The starting design is a 126-residue nanobody, modelled against a DUF6922 domain-containing protein from Planctomycetota. Every structure and every effect on binding described here is a computed estimate, and none has been measured.

Target: MISDTVKDIISPCLWGAAVRLLDLEADKFLIIERLLEHGGDRQIEFVLSNYEYADIIRVVRESSYLSSKTVNYWCLFFNLKRENTRCFQKQYRHLSPPF

Starting nanobody: EVQLVESGGGLVQAGDSLRLSCTASGRTSGYPLRAWFRQAPGKEREFVSVINVNRDKTDYADSVRGRFSISADSAKNTVYLQMNSLKPEDTAVYYCAVGSLREVERANTEEGKAHWGQGTQVTVSS

Backbone model:
Amino acid sequence: MISDTVKDIISPCLWGAAVRLLDLEADKFLIIERLLEHGGDRQIEFVLSNYEYADIIRVVRESSYLSSKTVNYWCLFFNLKRENTRCFQKQYRHLSPPF
Amino acid sequence: EVQLVESGGGLVQAGDSLRLSCTASGRTSGYPLRAWFRQAPGKEREFVSVINVNRDKTDYADSVRGRFSISADSAKNTVYLQMNSLKPEDTAVYYCAVGSLREVERANTEEGKAHWGQGTQVTVSS
Repeated sequence: MISDTVKDIISPCLWGAAVRLLDLEADKFLIIERLLEHGGDRQIEFVLSNYEYADIIRVVRESSYLSSKTVNYWCLFFNLKRENTRCFQKQYRHLSPPF
Repeated sequence: EVQLVESGGGLVQAGDSLRLSCTASGRTSGYPLRAWFRQAPGKEREFVSVINVNRDKTDYADSVRGRFSISADSAKNTVYLQMNSLKPEDTAVYYCAVGSLREVERANTEEGKAHWGQGTQVTVSS
């Protein structure tokens, strides 16, 4: 069960009822994704302090939710190539159909 | 789109029980979270209970914990709120809501992050 402090950090970025039932490990992709996209300094600090960089980088690369502005920012932060992210590969989706 | 219809409200005496129902129609597969909220006259809408039907997990507001129970019947696309030991302070319009851990819409408000029913009145007299 997540503490009230953690619920308060996450709740601006998700539906408040949903936050009550979150699991910080099982839902980490979603939590990272939404806090990076909608969060402020408090949420960003929480993500960087509580999740491995590898997990955060995976979200930046693989999310279909993050805006191009958010992906650009975190690619610069982590020294990642934008062309290796789902956000910037959207023009190739019809060339790589789902399997 | 999802449409929600609440039923089961009414006028009861303190100590009585009521069971509310909320039936969803339309596309429900993307909305595993089912919740109840309530709003008394002149007050803000407040959380009552939530269930994740895919993980069989529930939570309750402290004011109702031990007296209210949320459950779901996935075959009927229906969520229930069993309300026992009702008190006058439970008097409110009760709203059903559905949502997901992944928001359906990118909204900045709590109301925009879920789909809501029209509400059903529960009145508890002393």

Residues are numbered sequentially along each chain, not by an antibody scheme. The nanobody surrounds the target's Trp15, a loop residue, with Leu33 and Ala35 of CDR1, framework Phe37, and Ala97, Lys113 and Ala114 of CDR3. Its Phe47, Val50 and Leu101 lie against the neighbouring helical surface. The binder's Arg55 and Asp59 form salt bridges with target Asp27 and Arg20, while its Glu110 and Lys113 hydrogen-bond to the backbone on either side of Trp15.

All mutations are in the nanobody. Each mutant is made from, and compared with, the best design so far, called the template.

What does p.Ser100Asp do?

Prediction: It is expected to hurt greatly. Ser100, in CDR3, has no steady contact with the target, yet with aspartate there the nanobody cannot be placed reliably. The contacts offer no explanation, though the new charge might disturb the loop.

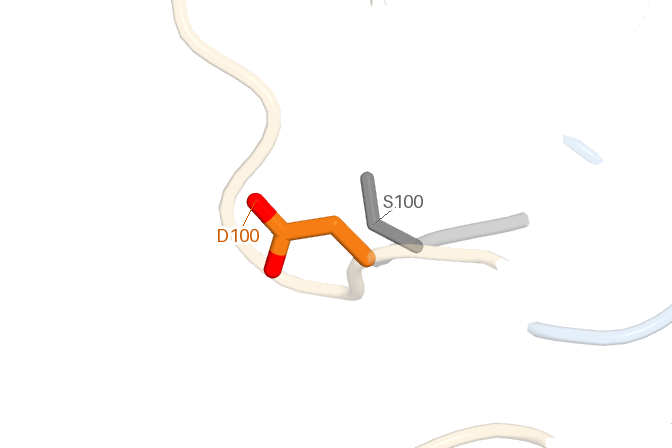
Close-up of p.Ser100Asp, with no target residue near enough to draw; in close-ups the old side chain is gray, the new one orange and target residues blue. Only one of the repeated predictions is pictured each time, with dashes for its possible hydrogen bonds; the text counts only contacts that most of the models share.

How does p.Val98Pro fare?

Prediction: A large loss of binding is expected. Val98 only grazes target Trp15, and the mutant has no dependable pose. Proline restricts the backbone and removes an amide hydrogen, which may distort the base of CDR3.

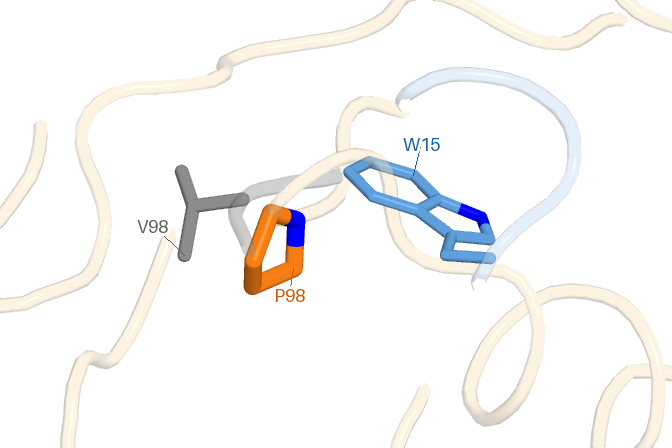
p.Val98Pro laid onto the template's pose, with target Trp15.

What is the effect of p.Ile51Thr?

Prediction: It is expected to make no real difference. Isoleucine and threonine at this CDR2 position both just brush target Leu21, so the smaller, more polar residue probably gives up little. The template stays.

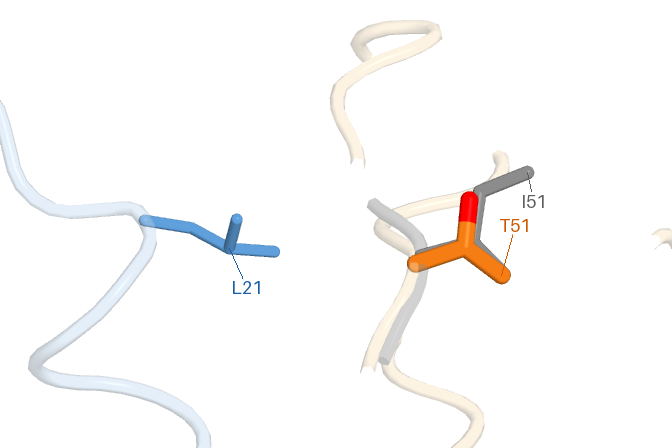
p.Ile51Thr beside target Leu21.

What happens with p.Leu33Met?

Prediction: This mutation is expected to hurt badly. Leu33 packs against target Trp15 and Ala18, whereas methionine leaves the binding mode unresolved. Both are hydrophobic, so leucine's compact, branched shape may matter here.

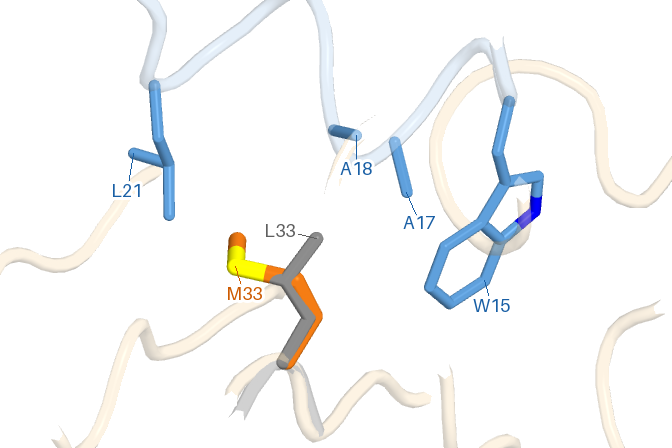
p.Leu33Met laid onto the template's pose, with target Trp15, Ala17, Ala18 and Leu21.

What comes of p.Val50Ile + p.Asp59Trp + p.Glu103Leu?

Prediction: Together they are expected to hurt severely, and no trustworthy pose emerges. In the template, Val50 rests on target Ala17 and Leu21, Asp59 pairs with target Arg20, and Glu103 has no steady partner. Tryptophan cannot form that salt bridge, a plausible cost, but blame cannot be assigned to a single mutation.

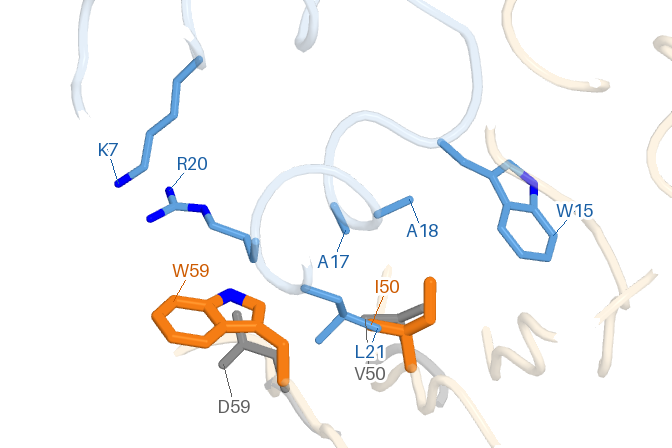
p.Val50Ile and p.Asp59Trp, with target Lys7, Trp15, Ala17, Ala18, Arg20 and Leu21.

How does p.Lys57Asp + p.Ala97Phe + p.Arg106Tyr compare?

Prediction: It is expected to hurt a great deal, with no convincing placement on the target. Lys57 and Arg106 only skim target Leu21 and Tyr65, respectively, but Ala97 sits against target Trp15. A phenyl ring in place of its methyl group could crowd the tryptophan, although the other mutations may contribute.

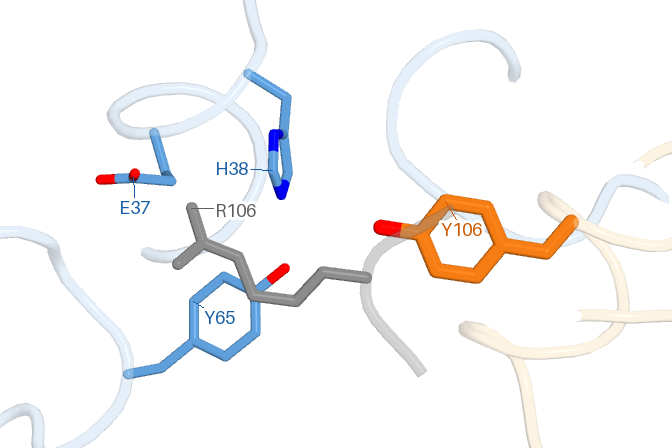
p.Arg106Tyr laid onto the template's pose, with target Glu37, His38 and Tyr65.

What does p.Ile51Met + p.Glu110Asn + p.Lys113His do?

Prediction: The combination is expected to hurt. None of the new residues holds a steady contact, so the bonds from Glu110 and Lys113 to the backbone of target Gly16 and Leu14 disappear. The nanobody shifts, and its Leu33 and Ala35 leave target Trp15. New hydrogen bonds from binder Asn52 and Arg55 to the backbone of target Leu21 and Ala26 apparently do not compensate. The shorter side chains at 110 and 113 may be unable to reach the loop.

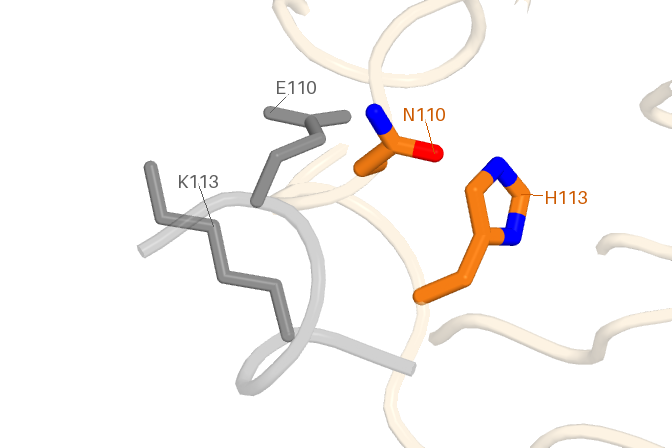
p.Lys113His and p.Glu110Asn, with the template laid onto the new pose and no target residue close enough to draw.

What about p.Asp59Trp + p.Ser100Val + p.Ala114Tyr?

Prediction: Binding is expected to suffer heavily, and the pose becomes uncertain. The mutant gives up the acid that pairs with target Arg20, alters the non-contacting Ser100, and puts a large ring where Ala114 meets target Trp15. Lost charge pairing and crowding are both possible causes.

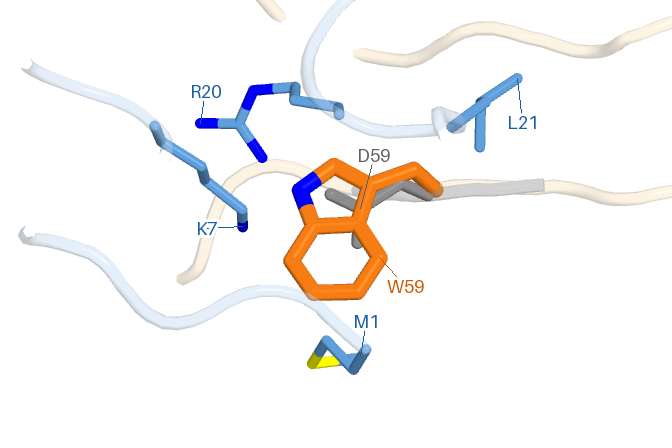
p.Asp59Trp laid onto the template's pose, with target Met1, Lys7, Arg20 and Leu21.

How does p.Thr58Gln + p.Asp59Gly + p.Glu103Tyr turn out?

Prediction: It is expected to hurt sharply, leaving no reliable model of the complex. Thr58 hardly meets target Leu21 and Glu103 has no steady contact, so Asp59's salt bridge to target Arg20 is the most evident loss. Glycine adds no bulk, which hints that the missing charge matters, though Asp59 is not changed alone.

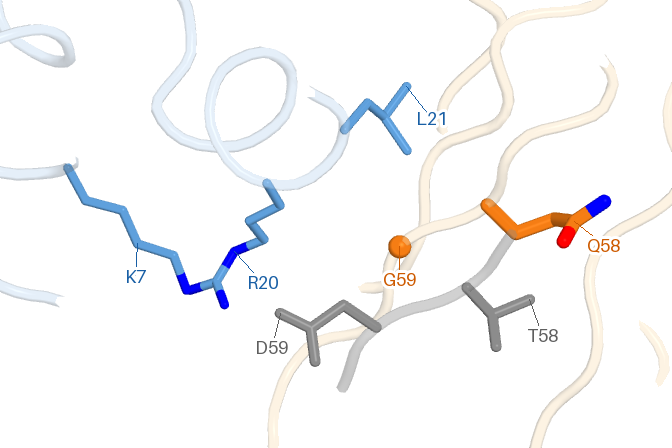
p.Asp59Gly and p.Thr58Gln, with target Lys7, Arg20 and Leu21.

What is the effect of p.Val50Leu + p.Gly99Asn + p.Arg106Lys?

Prediction: This mutant is expected to help greatly, and it becomes the template with all three mutations. Where Val50 meets target Ala17 and Leu21, Leu50 packs against Trp15, Ala17 and Ala18. Gly99 only brushes target Trp15, but Asn99 lies against Leu14 and Trp15 and hydrogen-bonds to Arg34 through both its backbone and its side chain. Lys106 has no steady contact, losing arginine's faint touch on target Tyr65.

The pose shifts too. In CDR1, Ser29 now bonds to target Ser64, Gly30's backbone bonds to target Arg34, and Tyr31 rests on target Tyr65. Binder Phe37 loses its packing on target Ala17, and Phe47 and Asp59 lose theirs on target Arg20. Leucine's longer reach and asparagine's polar amide plausibly support the new fit, but this mutant does not separate their contributions.

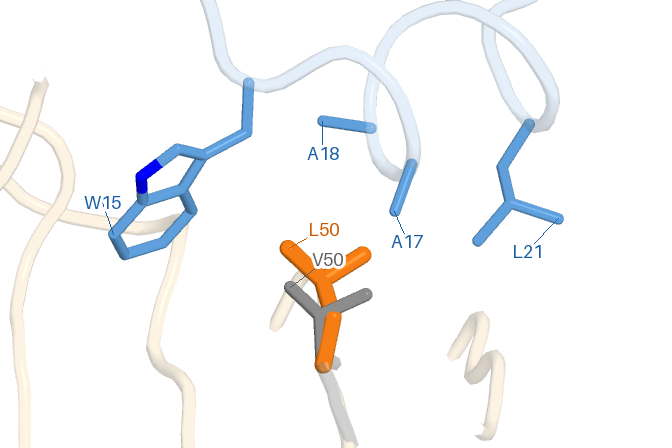
p.Val50Leu, with the previous template laid onto the new pose and target Trp15, Ala17, Ala18 and Leu21 drawn.

What happens with p.Arg27Gln + p.Leu33Phe + p.Val98Ile?

Prediction: It is expected to hurt substantially. Phe33 keeps leucine's contacts with target Trp15, Ala18 and Leu30 and adds Leu14, Leu21 and Leu22, while binder Leu50 also reaches Leu21. Gln27 grazes target Lys90, where arginine has no steady contact, and Ile98 touches Trp15 as lightly as valine does. These contacts do not explain the loss, and touching more residues need not mean fitting better.

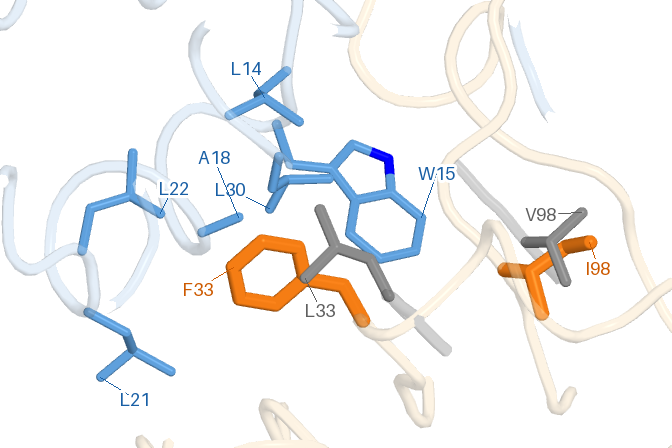
p.Leu33Phe and p.Val98Ile, with target Leu14, Trp15, Ala18, Leu21, Leu22 and Leu30.

What comes of p.Arg27Lys + p.Arg55Pro + p.Ala97Tyr?

Prediction: These mutations are expected to hurt badly, and the nanobody finds no settled position. Arg27 has no steady contact to lose, but Arg55 packs against target Ala26 and Asp27 and forms a salt bridge with the latter, which proline cannot do. Tyrosine at 97, like phenylalanine before it, may also be too large beside target Trp15.

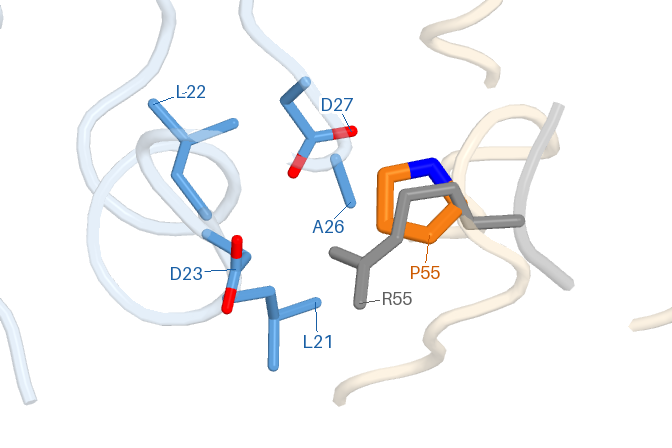
p.Arg55Pro laid onto the template's pose, with target Leu21, Leu22, Asp23, Ala26 and Asp27.

How does p.Arg102His fare?

Prediction: It is expected to help, and this mutant becomes the template. Arg102, in CDR3, forms a salt bridge with target Glu37, packs against Tyr65 and bonds to that tyrosine's backbone. Histidine keeps both interactions with Tyr65 and trades the salt bridge for packing on Glu37. Binder Asn99 also gains a bond to the backbone of target Trp15. The compact ring may let CDR3 sit more snugly while still offering a hydrogen bond.

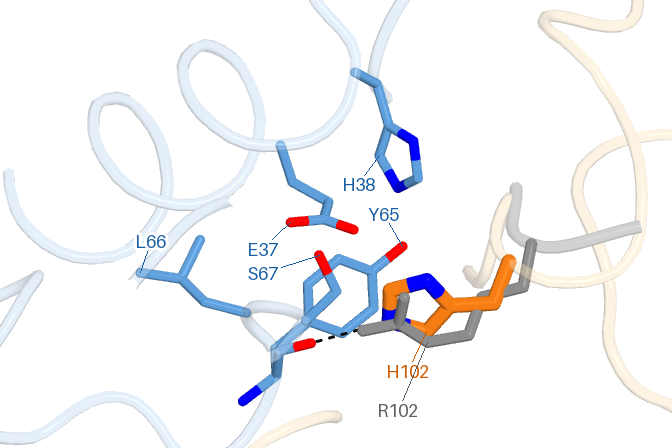
p.Arg102His, with target Glu37, His38, Tyr65, Leu66 and Ser67.

What does p.Gly30His + p.Glu110Gln + p.Lys113Phe do?

Prediction: It is expected to hurt severely, with no credible pose. In the template, Gly30's backbone bonds to target Arg34. Glu110 and Lys113 both pack against and bond to target Trp15, with Glu110 also bonding to the backbone of Gly16, and Lys113 to that of Ser11 and Leu14. Phenylalanine lacks lysine's bonding amine and glutamine lacks glutamate's charge, so this network probably weakens.

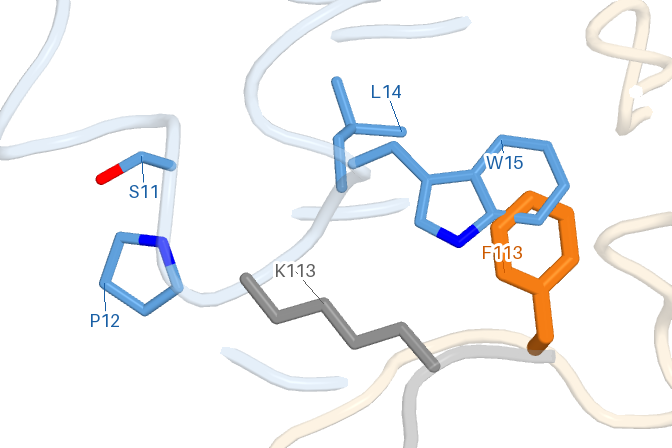
p.Lys113Phe laid onto the template's pose, with target Ser11, Pro12, Leu14 and Trp15.

What is the effect of p.Asn99Gly?

Prediction: Restoring glycine is expected to hurt greatly, and the pose is no longer well defined. Asn99 packs against target Leu14 and Trp15 and links the backbone of Trp15 to Arg34 through hydrogen bonds. As the only mutation here, it shows that this template's predicted binding depends on asparagine, probably because its amide bridges the target's loop and helix.

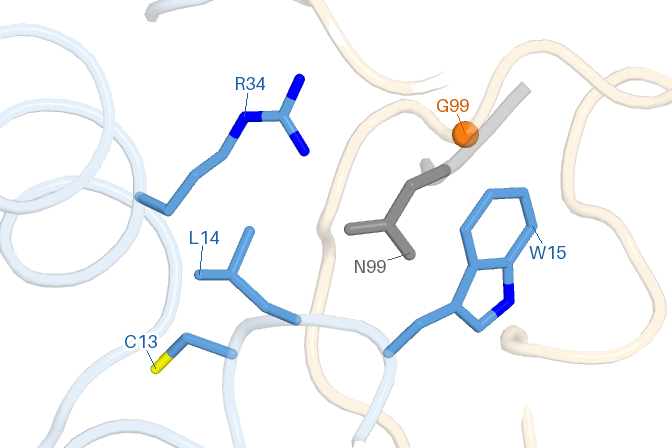
p.Asn99Gly laid onto the template's pose, with target Cys13, Leu14, Trp15 and Arg34.

How does p.Pro32Val compare?

Prediction: Valine is expected to hurt. It packs against target Leu30 just as proline does, but binder Asn99 loses its bond to the backbone of target Trp15. Proline's rigidity may hold CDR1 in a shape that also supports CDR3.

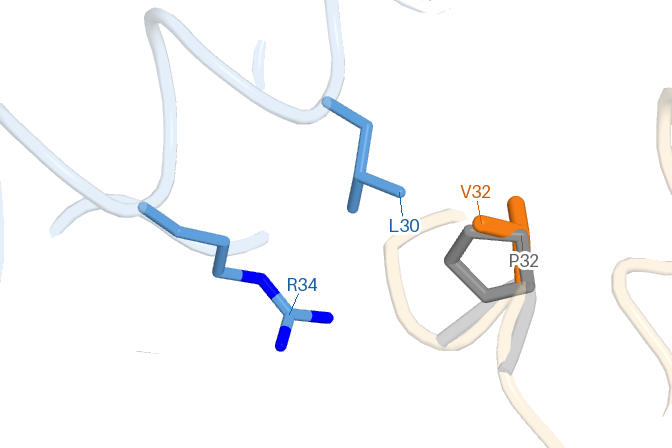
p.Pro32Val, with target Leu30 and Arg34.

What about p.Asn99Leu + p.Ser100Arg + p.Glu110Val?

Prediction: A steep drop in binding is expected, and the mutant cannot be positioned with any assurance. Leucine and valine lack the polar groups that Asn99 offers to target Trp15 and Arg34, and Glu110 to target Gly16. Arginine also adds bulk where Ser100 only skims target Tyr65. Hydrophobic packing seems a poor substitute for these bonds, though the effects are not separated.

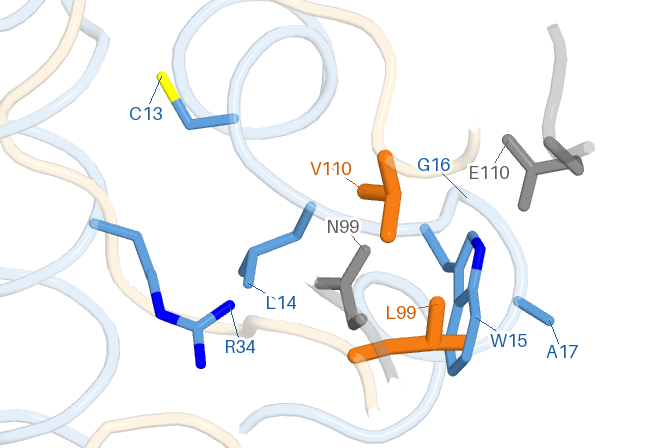
p.Asn99Leu and p.Glu110Val laid onto the template's pose, with target Cys13, Leu14, Trp15, Gly16, Ala17 and Arg34.

How does p.Leu50Val + p.Asn99Gly + p.Lys113Tyr turn out?

Prediction: It is expected to hurt heavily. The nanobody adopts a different pose, in which Val50 meets target Leu21 instead of Trp15, Ala17 and Ala18. Neither Gly99 nor Tyr113 keeps a steady contact, so the bonds these positions make around target Trp15 vanish. Losing Asn99 is already very costly alone, which leaves the share of the other mutations unclear.

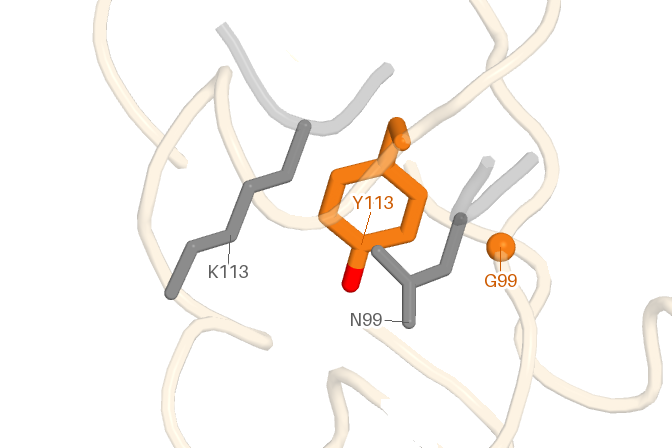
p.Asn99Gly and p.Lys113Tyr, with the template laid onto the new pose and no target residue near enough to draw.

What happens with p.Gly30Asp + p.Leu33Met + p.His102Ile?

Prediction: This mutant is expected to hurt a great deal. Asp30 keeps the backbone bond to target Arg34 and gains contacts with Ser64 and Tyr65, but brings its negative charge near target Glu33. Met33 retains target Ala18 and Leu30 and adds Leu22, yet lets go of Trp15. Ile102 loses histidine's hold on target Glu37 and Tyr65, and binder Ser29 no longer bonds to Ser64. Added packing by binder Leu50 on target Leu21 and by Lys113 on target Pro12 apparently cannot offset the repulsion and lost contacts.

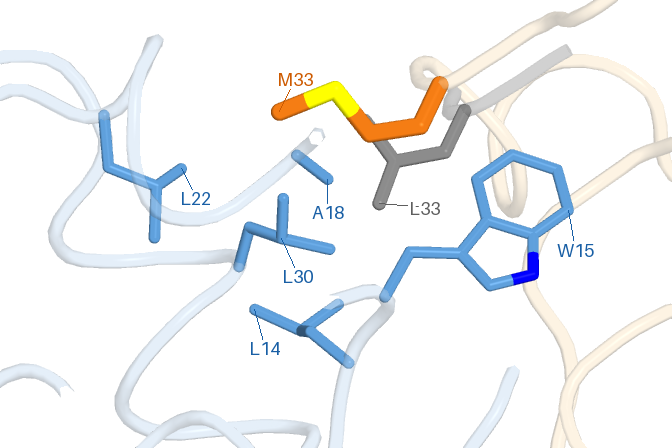
p.Leu33Met, with target Leu14, Trp15, Ala18, Leu22 and Leu30.

The best design overall carries p.Val50Leu + p.Gly99Asn + p.Arg102His + p.Arg106Lys. It is predicted to bind far better than the starting nanobody, with a confidently modelled interface.

Final nanobody: EVQLVESGGGLVQAGDSLRLSCTASGRTSGYPLRAWFRQAPGKEREFVSLINVNRDKTDYADSVRGRFSISADSAKNTVYLQMNSLKPEDTAVYYCAVNSLHEVEKANTEEGKAHWGQGTQVTVSS

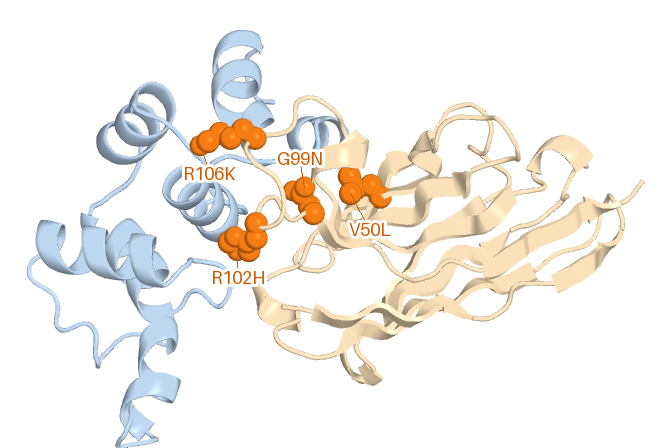
The whole final complex, with the target pale blue, the binder pale orange and side chains that differ from the start as orange spheres.

What does this target want from a binder?

The predictions favor a close-fitting hydrophobic pocket around its Trp15, made of the binder's Leu33 and Leu50, Phe37, and small alanines at 35, 97 and 114. They also favor polar partners for the target backbone around that tryptophan. The best supported is Asn99, which also bonds to target Arg34, joined by the long, charged Glu110 and Lys113.

Farther out, histidine at binder position 102 is preferred to arginine against target Glu37 and Tyr65, and proline at 32 to valine beside target Leu30. The best design also keeps Gly30, and the salt bridges from its Arg55 and Asp59 to target Asp27 and Arg20. Position 51 tolerates threonine.

The predictions argue against methionine at 33, proline at 98, glycine at 99 and aspartate at 100. On weaker evidence, from combined mutations, they also discourage aromatic rings at 33, 97, 113 or 114, an acid near target Glu33, and removing the charges at 55, 59, 110 or 113.